The binder, an antibody Fv, covers a patch of strands and loops on a streptococcal cyclophilin-like domain-containing protein. This surface mixes aromatic rings, a serine-rich loop and scattered charges.

Target: MKKYLRILFIVMAVLLSACQPSQQNHIHKKVSGEKMIKVSVNNKTFKLLLNDSTAAREFQDSLPLTLKMSDVNGNEKYAVLDRDFTSNNHRAGKIHSGDLKLWAGNGLVLFYDDFSSSYSYTDLGKIVDNSGLADSLGRGSVTVTFEEEN

Starting design: VH: QVQLVQSGGGVVQPRRSLRLSCAASGFTFEKEDMHWVRQAPGKGLEWVAVIMLDGNEKYYADSVKGRFTVSRDNSKNTLYLQMNSLRAEDTSVYYCARSSFDPEQGLPSSFALDTWGQGTLVTVSS VL: QPVLTQPPSASGSPGQRVTISCSGSSSNIGTSNVNWYQQLPGTAPKLLIYSNNNRPSGVPDRFSGSKSGTSASLAISGLQSEDEAVYYCAADDDSLDNLLVFGGGTKLTVL

Backbone model:
């Protein structure tokens, strides 16, 4: 098994001068719906995984963004975007720190606490590792930069 | 001026129907979730229904589920409550209310009813 | 039966501080924010406190709210005769078909 896999991989690699691109193209097509972006605040960076929704793609296409975000309710940062994005709303239910959502087409919301909500949002993505997120965001208004990773 | 003006109340017999209206002004109606809340005479507040901003999601209290229908016409800035199969226990003052975002004050994380209509009395009496 | 429990009445003299309690559970106050409403006699309710401790524009700073665990409290300092009203707490609830639940109300009398 292991020897067959190595031989097959080497043959695939040699043929890859022609075949590895098609294998990567297949893998790329299966993964192409979700994108990692960088979120920067107060000299800290976080990785945010965007989902494959239409709103998330529209948000990605608007990057880079530097936003002065308001502190709301002690659990979220909020900014109004300069246009409406395509909404697909559903009840939030349980919200987790690091969730990124769209409210009412143009309200970008980055959550930094865990709680339950009956409001409806369009999901955009979530921060992969939210360790230190709340501390980095702090209280009050904060400048947050969203940009593609390369 | 943010305002909700209600109409459509009255006295009806049991098992009959009634439609309440709530006309909104002074805000962007299609960006706001809308609620109905009722209060039986001498009693506390009871949540009845919500319709979300795009009209696609509707939720009802168990006490009215299957009998009441909430709807909205965003082109007319109007919220409706269709009440069918009315019972004596539906006798209440009915309020419409906005559970909304105010950009200048921030987005509430839970249903905060920041604007209320004046109320309309529905009496179900044989 | 209201899902949130409030004392049915409270009282105080002008100038005093009064607190009104609201007790819930992990499915409402424990996981979501608490709002408070004031209902003056013969009027619609008015939002008094939102998101536990925030005042809408026009609400005097002598009204304050707090939340701890599954309980919330409304405090009224410098009590005035116009504060005589019924006060309701409210929260979202994730365990019931009713998305928004109210307390039974507390009738505040100013002596």
């Amino acid at each position: 098994m292991k020897k067959y896999l190595r031989i097959l991989f080497i043959v695939m690699a040699v043929l890859l001068s022609a075949c590895q691109p098609s294998q990567q193209n297949h893998i790329h097509k299966k993964v192409s719906g979700e994108k990692m972006i960088k979120v920067s605040v107060n000299n800290k960076t976080f990785k945010l995984l965007l989902n494959d929704s239409t709103a998330a793609r529209e948000f990605q296409d608007s990057l880079p963004l530097t936003l002065k975000m308001s502190d709301v309710n002690g659990n979220e940062k909020y900014a109004v975007l300069d246009r409406d994005f395509t909404s697909n709303n559903h009840r939030a239910g349980k919200i987790h720190s690091g969730d990124l959502k769209l409210w009412a087409g143009n309200g970008l919301v980055l959550f930094y606490d865990d709680f339950s909500s009956s409001y409806s949002y369009t999901d955009l993505g979530k921060i992969v590792d939210n360790s230190g997120l709340a501390d980095s965001l702090g209280r009050g208004s904060v400048t947050v930069t969203f940009e593609e990773e390369n | 001026q943010v305002q909700l003006v209600q109409s459509g109340g009255g006295v009806v017999q049991p098992r009959r129907s009634l439609r309440l209206s709530c006309a909104a002004s002074g805000f962007t109606f299609e960006k706001e979730d809308m609620h109905w809340v009722r209060q039986a005479p001498g009693k506390g507040l009871e949540w009845v229904a919500v319709i979300m901003l795009d009209g696609n999601e509707k939720y009802y209290a168990d006490s009215v589920k299957g009998r009441f229908t909430v709807s909205r016409d965003n082109s007319k800035n109007t919220l409706y409550l269709q009440m069918n199969s009315l019972r004596a226990e539906d006798t209440s003052v009915y309020y419409c209310a906005r559970s909304s975002f105010d950009p200048e004050q921030g987005l509430p994380s839970s249903f905060a009813l920041d604007t209320w209509g004046q109320g309309t009395l529905v009496t179900v009496s044989s | 039966q209201p899902v949130l429990t409030q004392p049915p009445s409270a009282s105080g003299s002008p100038g005093q501080r009064v607190t009104i309690s609201c007790s819930g559970s992990s499915s409402n106050i424990g996981t979501s924010n608490v709002n408070w409403y004031q209902q003056l006699p013969g009027t619609a309710p008015k939002l008094l406190i939102y998101s536990n401790n925030n005042r809408p524009s026009g609400v005097p700073d002598r009204f304050s709210g707090s939340k701890s665990g599954t309980s919330a409290s409304l405090a009224i300092s410098g009590l005035q005769s116009e504060d005589e009203a019924v006060y309701y707490c409210a929260a979202d609830d994730d365990s019931l078909d009713n998305l928004l639940v109210f307390g039974g109300g507390t009738k505040l009398t100013v002596l």

Binder residues carry H: (heavy chain) or L: (light chain), and target residues have no prefix. Numbering is sequential along each chain. All structures and binding effects here are computed, and none has been measured.

## Mutant 1

Problem: What happens when H:F101→A removes a ring from CDR-H3?

Solution: Predicted binding stays about level, so the starting sequence remains the working design. The phenylalanine rests against Y78 and W103. Alanine touches W103 and Y119, while H:P103 picks up Y78, which may offset the lost ring.

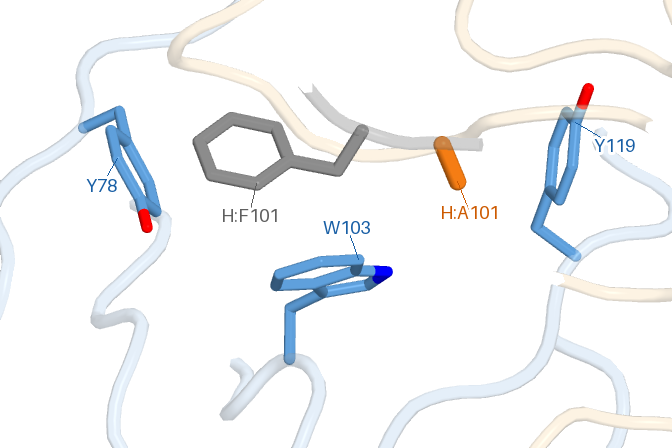
H:F101→A near Y78, W103 and Y119, with the old side chain gray, the new one orange and target residues blue. These views use one predicted model apiece and draw its polar contacts as dashes; the text counts only contacts that most of the models share.

## Mutant 2

Problem: How does H:E57→V, in CDR-H2, fare?

Solution: It underperforms in silico. Glutamate lies against H90 and hydrogen-bonds to S120 and the R91 backbone. Valine's side chain cannot make such bonds, perhaps explaining why the mutant cannot be placed reliably on the target.

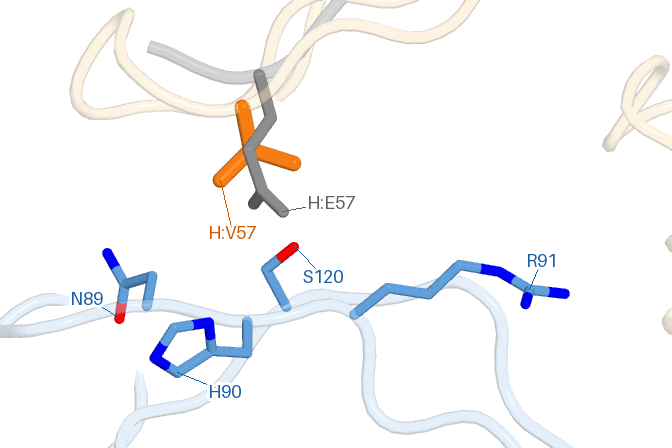
H:E57→V near H90, R91 and S120.

## Mutant 3

Problem: What follows from H:K31→L in CDR-H1?

Solution: The mutation is predicted to diminish binding. Lysine forms a salt bridge with D84 and a hydrogen bond to the A104 backbone. Leucine can supply neither, and the mutant's binding position is uncertain.

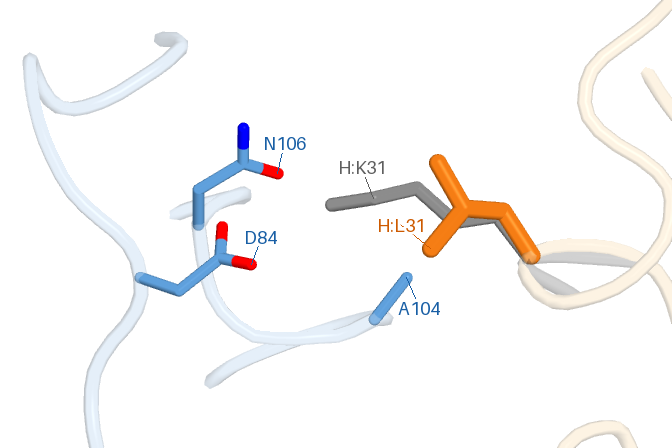
H:K31→L, overlaid on the earlier design's pose, near D84, A104 and N106.

## Mutant 4

Problem: What does H:S110→V do in CDR-H3?

Solution: The modelled interface deteriorates, leaving no dependable pose. Serine bonds to Y119 through its own backbone, so branched valine may act by crowding or reshaping the loop.

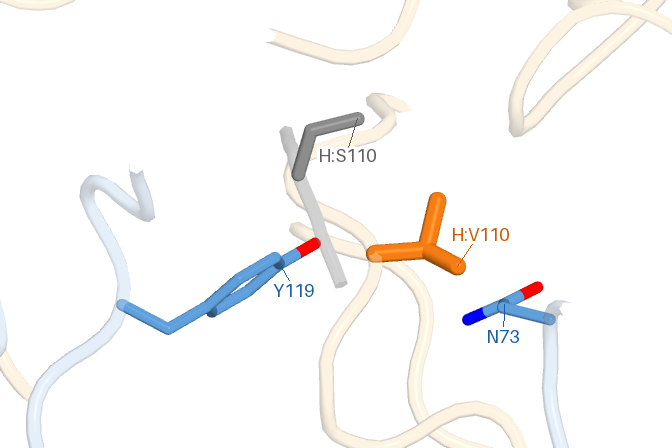
H:S110→V near N73 and Y119.

## Mutant 5

Problem: How does removing a CDR-L3 charge with L:D92→I turn out?

Solution: The modelled interface improves, and this becomes the working design. Aspartate touches and hydrogen-bonds to S118, whereas isoleucine lies along S116, S117 and S118. The backbones of L:D97 and L:N98 gain bonds to R91, while H:E57 releases H90 and R91, and H:S110 loses its Y119 bond. Broader packing and the new bonds seem to outweigh those losses.

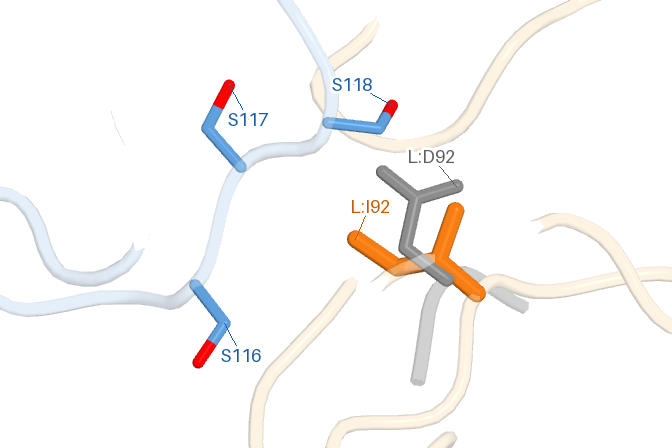
L:D92→I near S116, S117 and S118.

## Mutant 6

Problem: What comes of L:D97→W in the same loop?

Solution: Predicted binding diminishes. Tryptophan keeps the backbone hydrogen bond to R91 but forfeits aspartate's salt bridge with it, suggesting that charge matters more than bulk here.

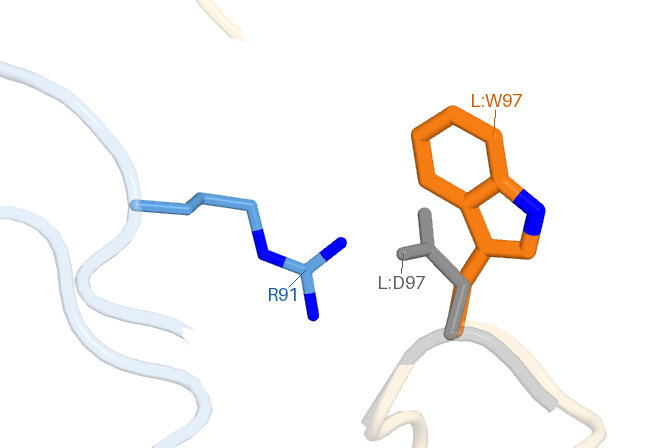
L:D97→W near R91.

## Mutant 7

Problem: What if H:E57→D shortens this CDR-H2 side chain but keeps its charge?

Solution: The mutant underperforms in silico. Glutamate hydrogen-bonds to S120, which aspartate only grazes. Together with valine, this suggests that the position needs a polar group with enough reach.

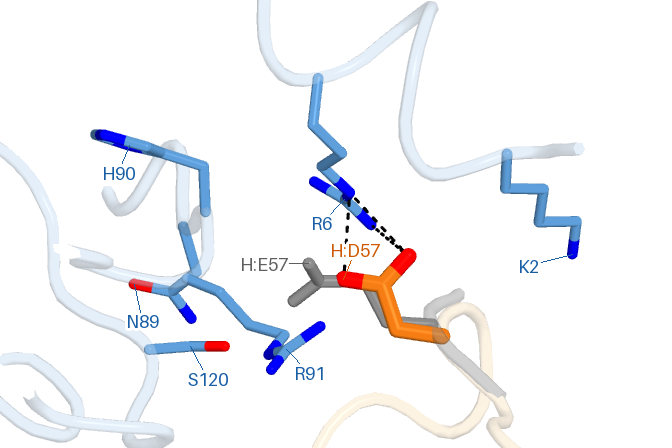
H:E57→D near H90, R91 and S120.

## Mutant 8

Problem: How does L:N98→Y, in CDR-L3, fare?

Solution: It is predicted to boost binding and joins the working design. Asparagine's backbone bond to R91 gives way to one with S118, and tyrosine nestles against G93, S116 and S118. L:T31 also gains a bond to S116. The ring probably helps by covering more loop surface.

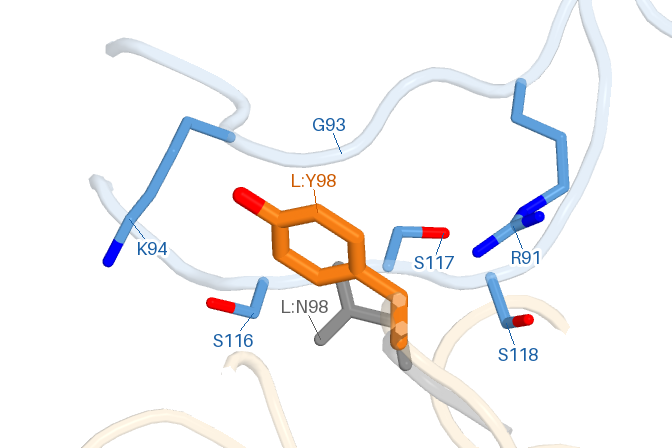
L:N98→Y near R91, G93, S116 and S118.

## Mutant 9

Problem: What do H:Q105→L and H:F111→Y do together in CDR-H3?

Solution: The modelled interface deteriorates. Position H:105 has no lasting target contact with either side chain, and both rings at H:111 meet S118 and Y119. L:Y98 even gains contact with R91, so the contacts do not explain the decline.

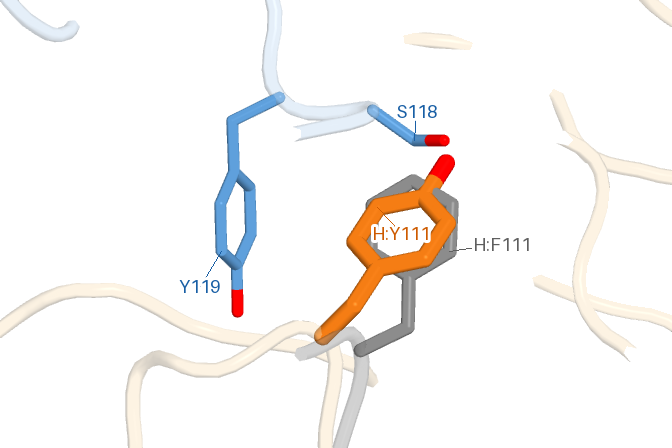
H:F111→Y near S118 and Y119.

## Mutant 10

Problem: What results from pairing H:P108→S in CDR-H3 with L:T31→S in CDR-L1?

Solution: The pair outperforms the working design in silico, and both mutations are kept. H:S108 trades proline's contact with Y119 for a hydrogen bond to E76. L:S31 retains the backbone-to-backbone bond with S116 but loses threonine's additional bond. Elsewhere, H:F101 gains Y119 and Y121, H:S109 bonds to N75, and H:K31 loses its A104 bond. CDR-H3 may settle better, although neither mutation can be credited alone.

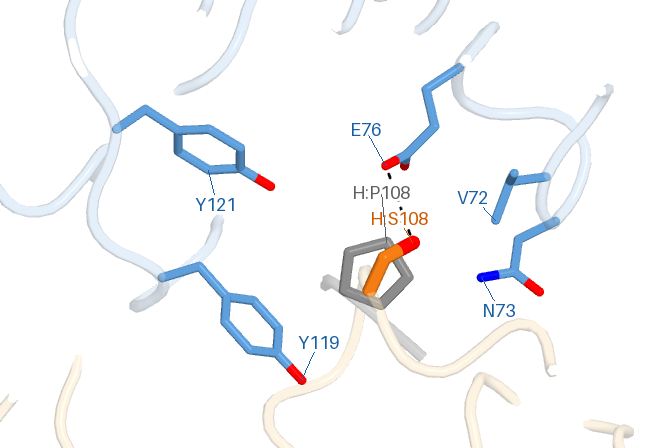
H:P108→S near E76, Y119 and Y121.

## Mutant 11

Problem: What does H:Q105→L do by itself?

Solution: It is predicted to diminish binding. Neither side chain steadily touches the target. H:K31 gains bonds to D84, A104 and N106, but H:F101 loses Y119 and Y121, and H:S109 loses N75. An indirect change in CDR-H3's shape could be responsible.

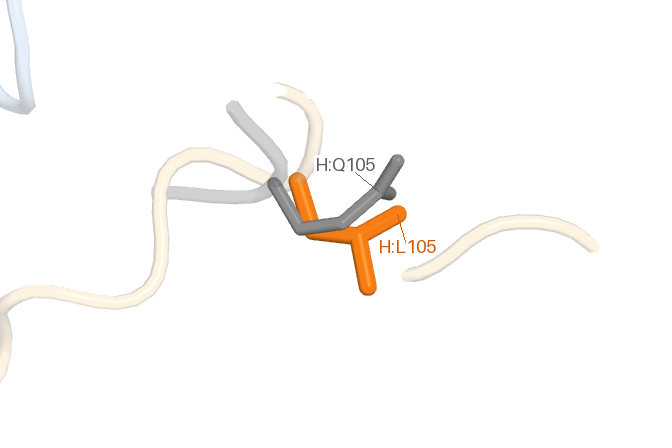
H:Q105→L, with no target residue close enough to draw.

## Mutant 12

Problem: How does CDR-H3 respond to H:D102→T with H:F111→Y?

Solution: This combination underperforms in silico. Position H:102 makes no stable target contact before or after, and H:Y111 preserves the packing against S118 and Y119. However, H:F101 loses Y121, H:P103 loses V72, and H:G106 loses its backbone bond to N73. Either mutation might be unsettling the loop.

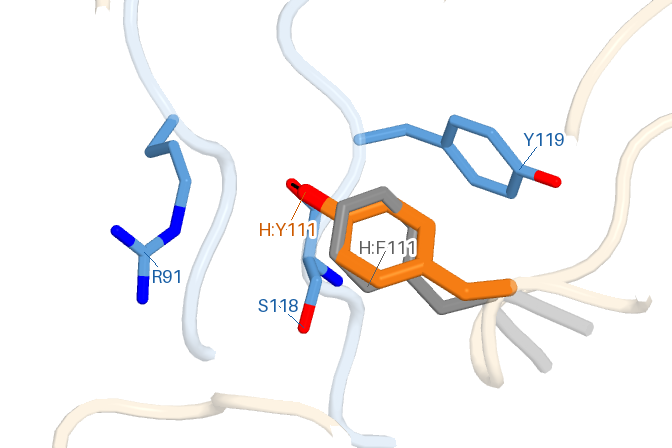
H:F111→Y near R91, S118 and Y119.

## Mutant 13

Problem: What happens with L:S51→G in CDR-L2?

Solution: The modelled interface deteriorates. Serine's hydrogen bond to N73 disappears, as do those from H:S109 to N75 and E76. This small hydroxyl may support a wider polar network.

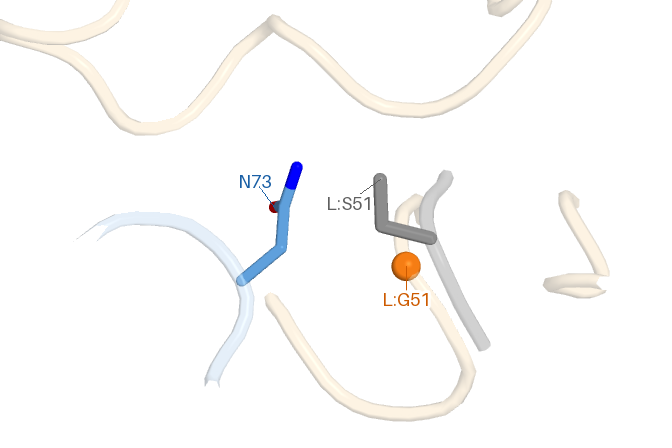
L:S51→G near N73.

## Mutant 14

Problem: What if H:S109→Y and H:S110→W add rings to CDR-H3?

Solution: Predicted binding diminishes sharply, and no trustworthy pose emerges. In the working design, H:S109 bonds to N73, N75 and E76, while H:S110 just brushes Y119. Large rings probably crowd this polar spot, though their separate effects are unknown.

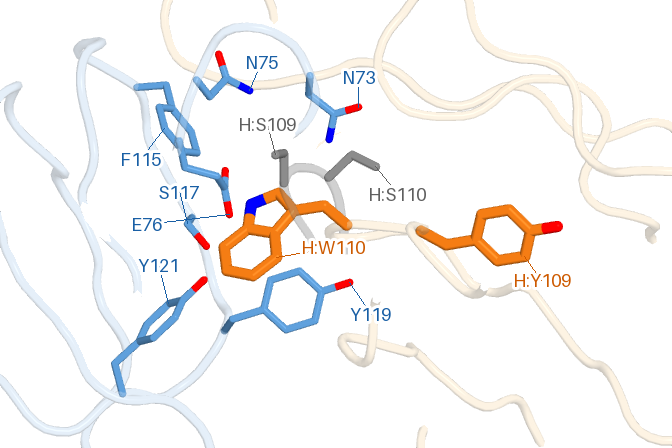
H:S109→Y and H:S110→W, overlaid on the earlier design's pose, near N73, N75, E76 and Y119.

## Mutant 15

Problem: How do H:M52→E in CDR-H2 and H:D102→T in CDR-H3 fare together?

Solution: They underperform in silico by a wide margin. Methionine leans on R91, whereas glutamate bonds to S120, and position H:102 still lacks a steady partner. The bonds from H:E57 to S120, H:S108 to E76 and L:N54 to N73 vanish, despite added contacts with A104, F115 and N73. The new glutamate may compete with H:E57, but neither mutation is tested alone.

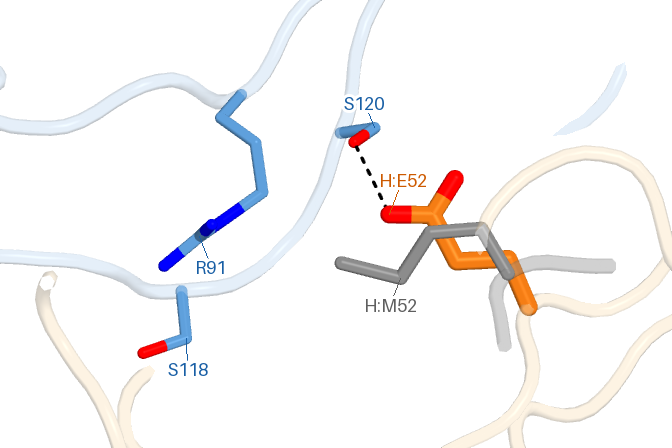
H:M52→E near R91, S118 and S120.

## The final design

The best design is mutant 10, carrying L:D92→I, L:N98→Y, H:P108→S and L:T31→S. It far outperforms the start in silico, and its interface is predicted with moderate confidence.

Final design: VH: QVQLVQSGGGVVQPRRSLRLSCAASGFTFEKEDMHWVRQAPGKGLEWVAVIMLDGNEKYYADSVKGRFTVSRDNSKNTLYLQMNSLRAEDTSVYYCARSSFDPEQGLSSSFALDTWGQGTLVTVSS VL: QPVLTQPPSASGSPGQRVTISCSGSSSNIGSSNVNWYQQLPGTAPKLLIYSNNNRPSGVPDRFSGSKSGTSASLAISGLQSEDEAVYYCAAIDDSLDYLLVFGGGTKLTVL

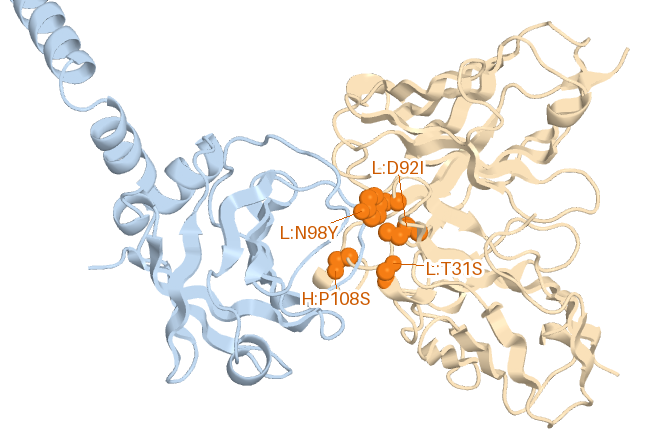
The final complex, with the target pale blue, the binder pale orange and side chains that differ from the start as orange spheres.

Along the target's S116–S118 loop, the predictions favor broad packing from hydrophobic L:I92 and aromatic L:Y98. Around N73, N75 and E76, they favor small hydrogen-bonding side chains: H:S109, L:S51 and H:S108, the last tested only alongside L:S31. Acidic L:D97 suits R91, which H:M52 and H:Y59 also cover, and H:E57 has the length to reach S120. H:F101 and H:F111 meet the target's aromatic residues, although alanine is tolerated at H:101 in the starting design.

The predictions argue against bulk at H:109 and H:110, shortening H:E57, and removing the charge of L:D97 or, in the starting design, H:K31. They also suggest caution with an added acid at H:52, and with CDR-H3 residues such as H:Q105, which can matter without steadily touching the target.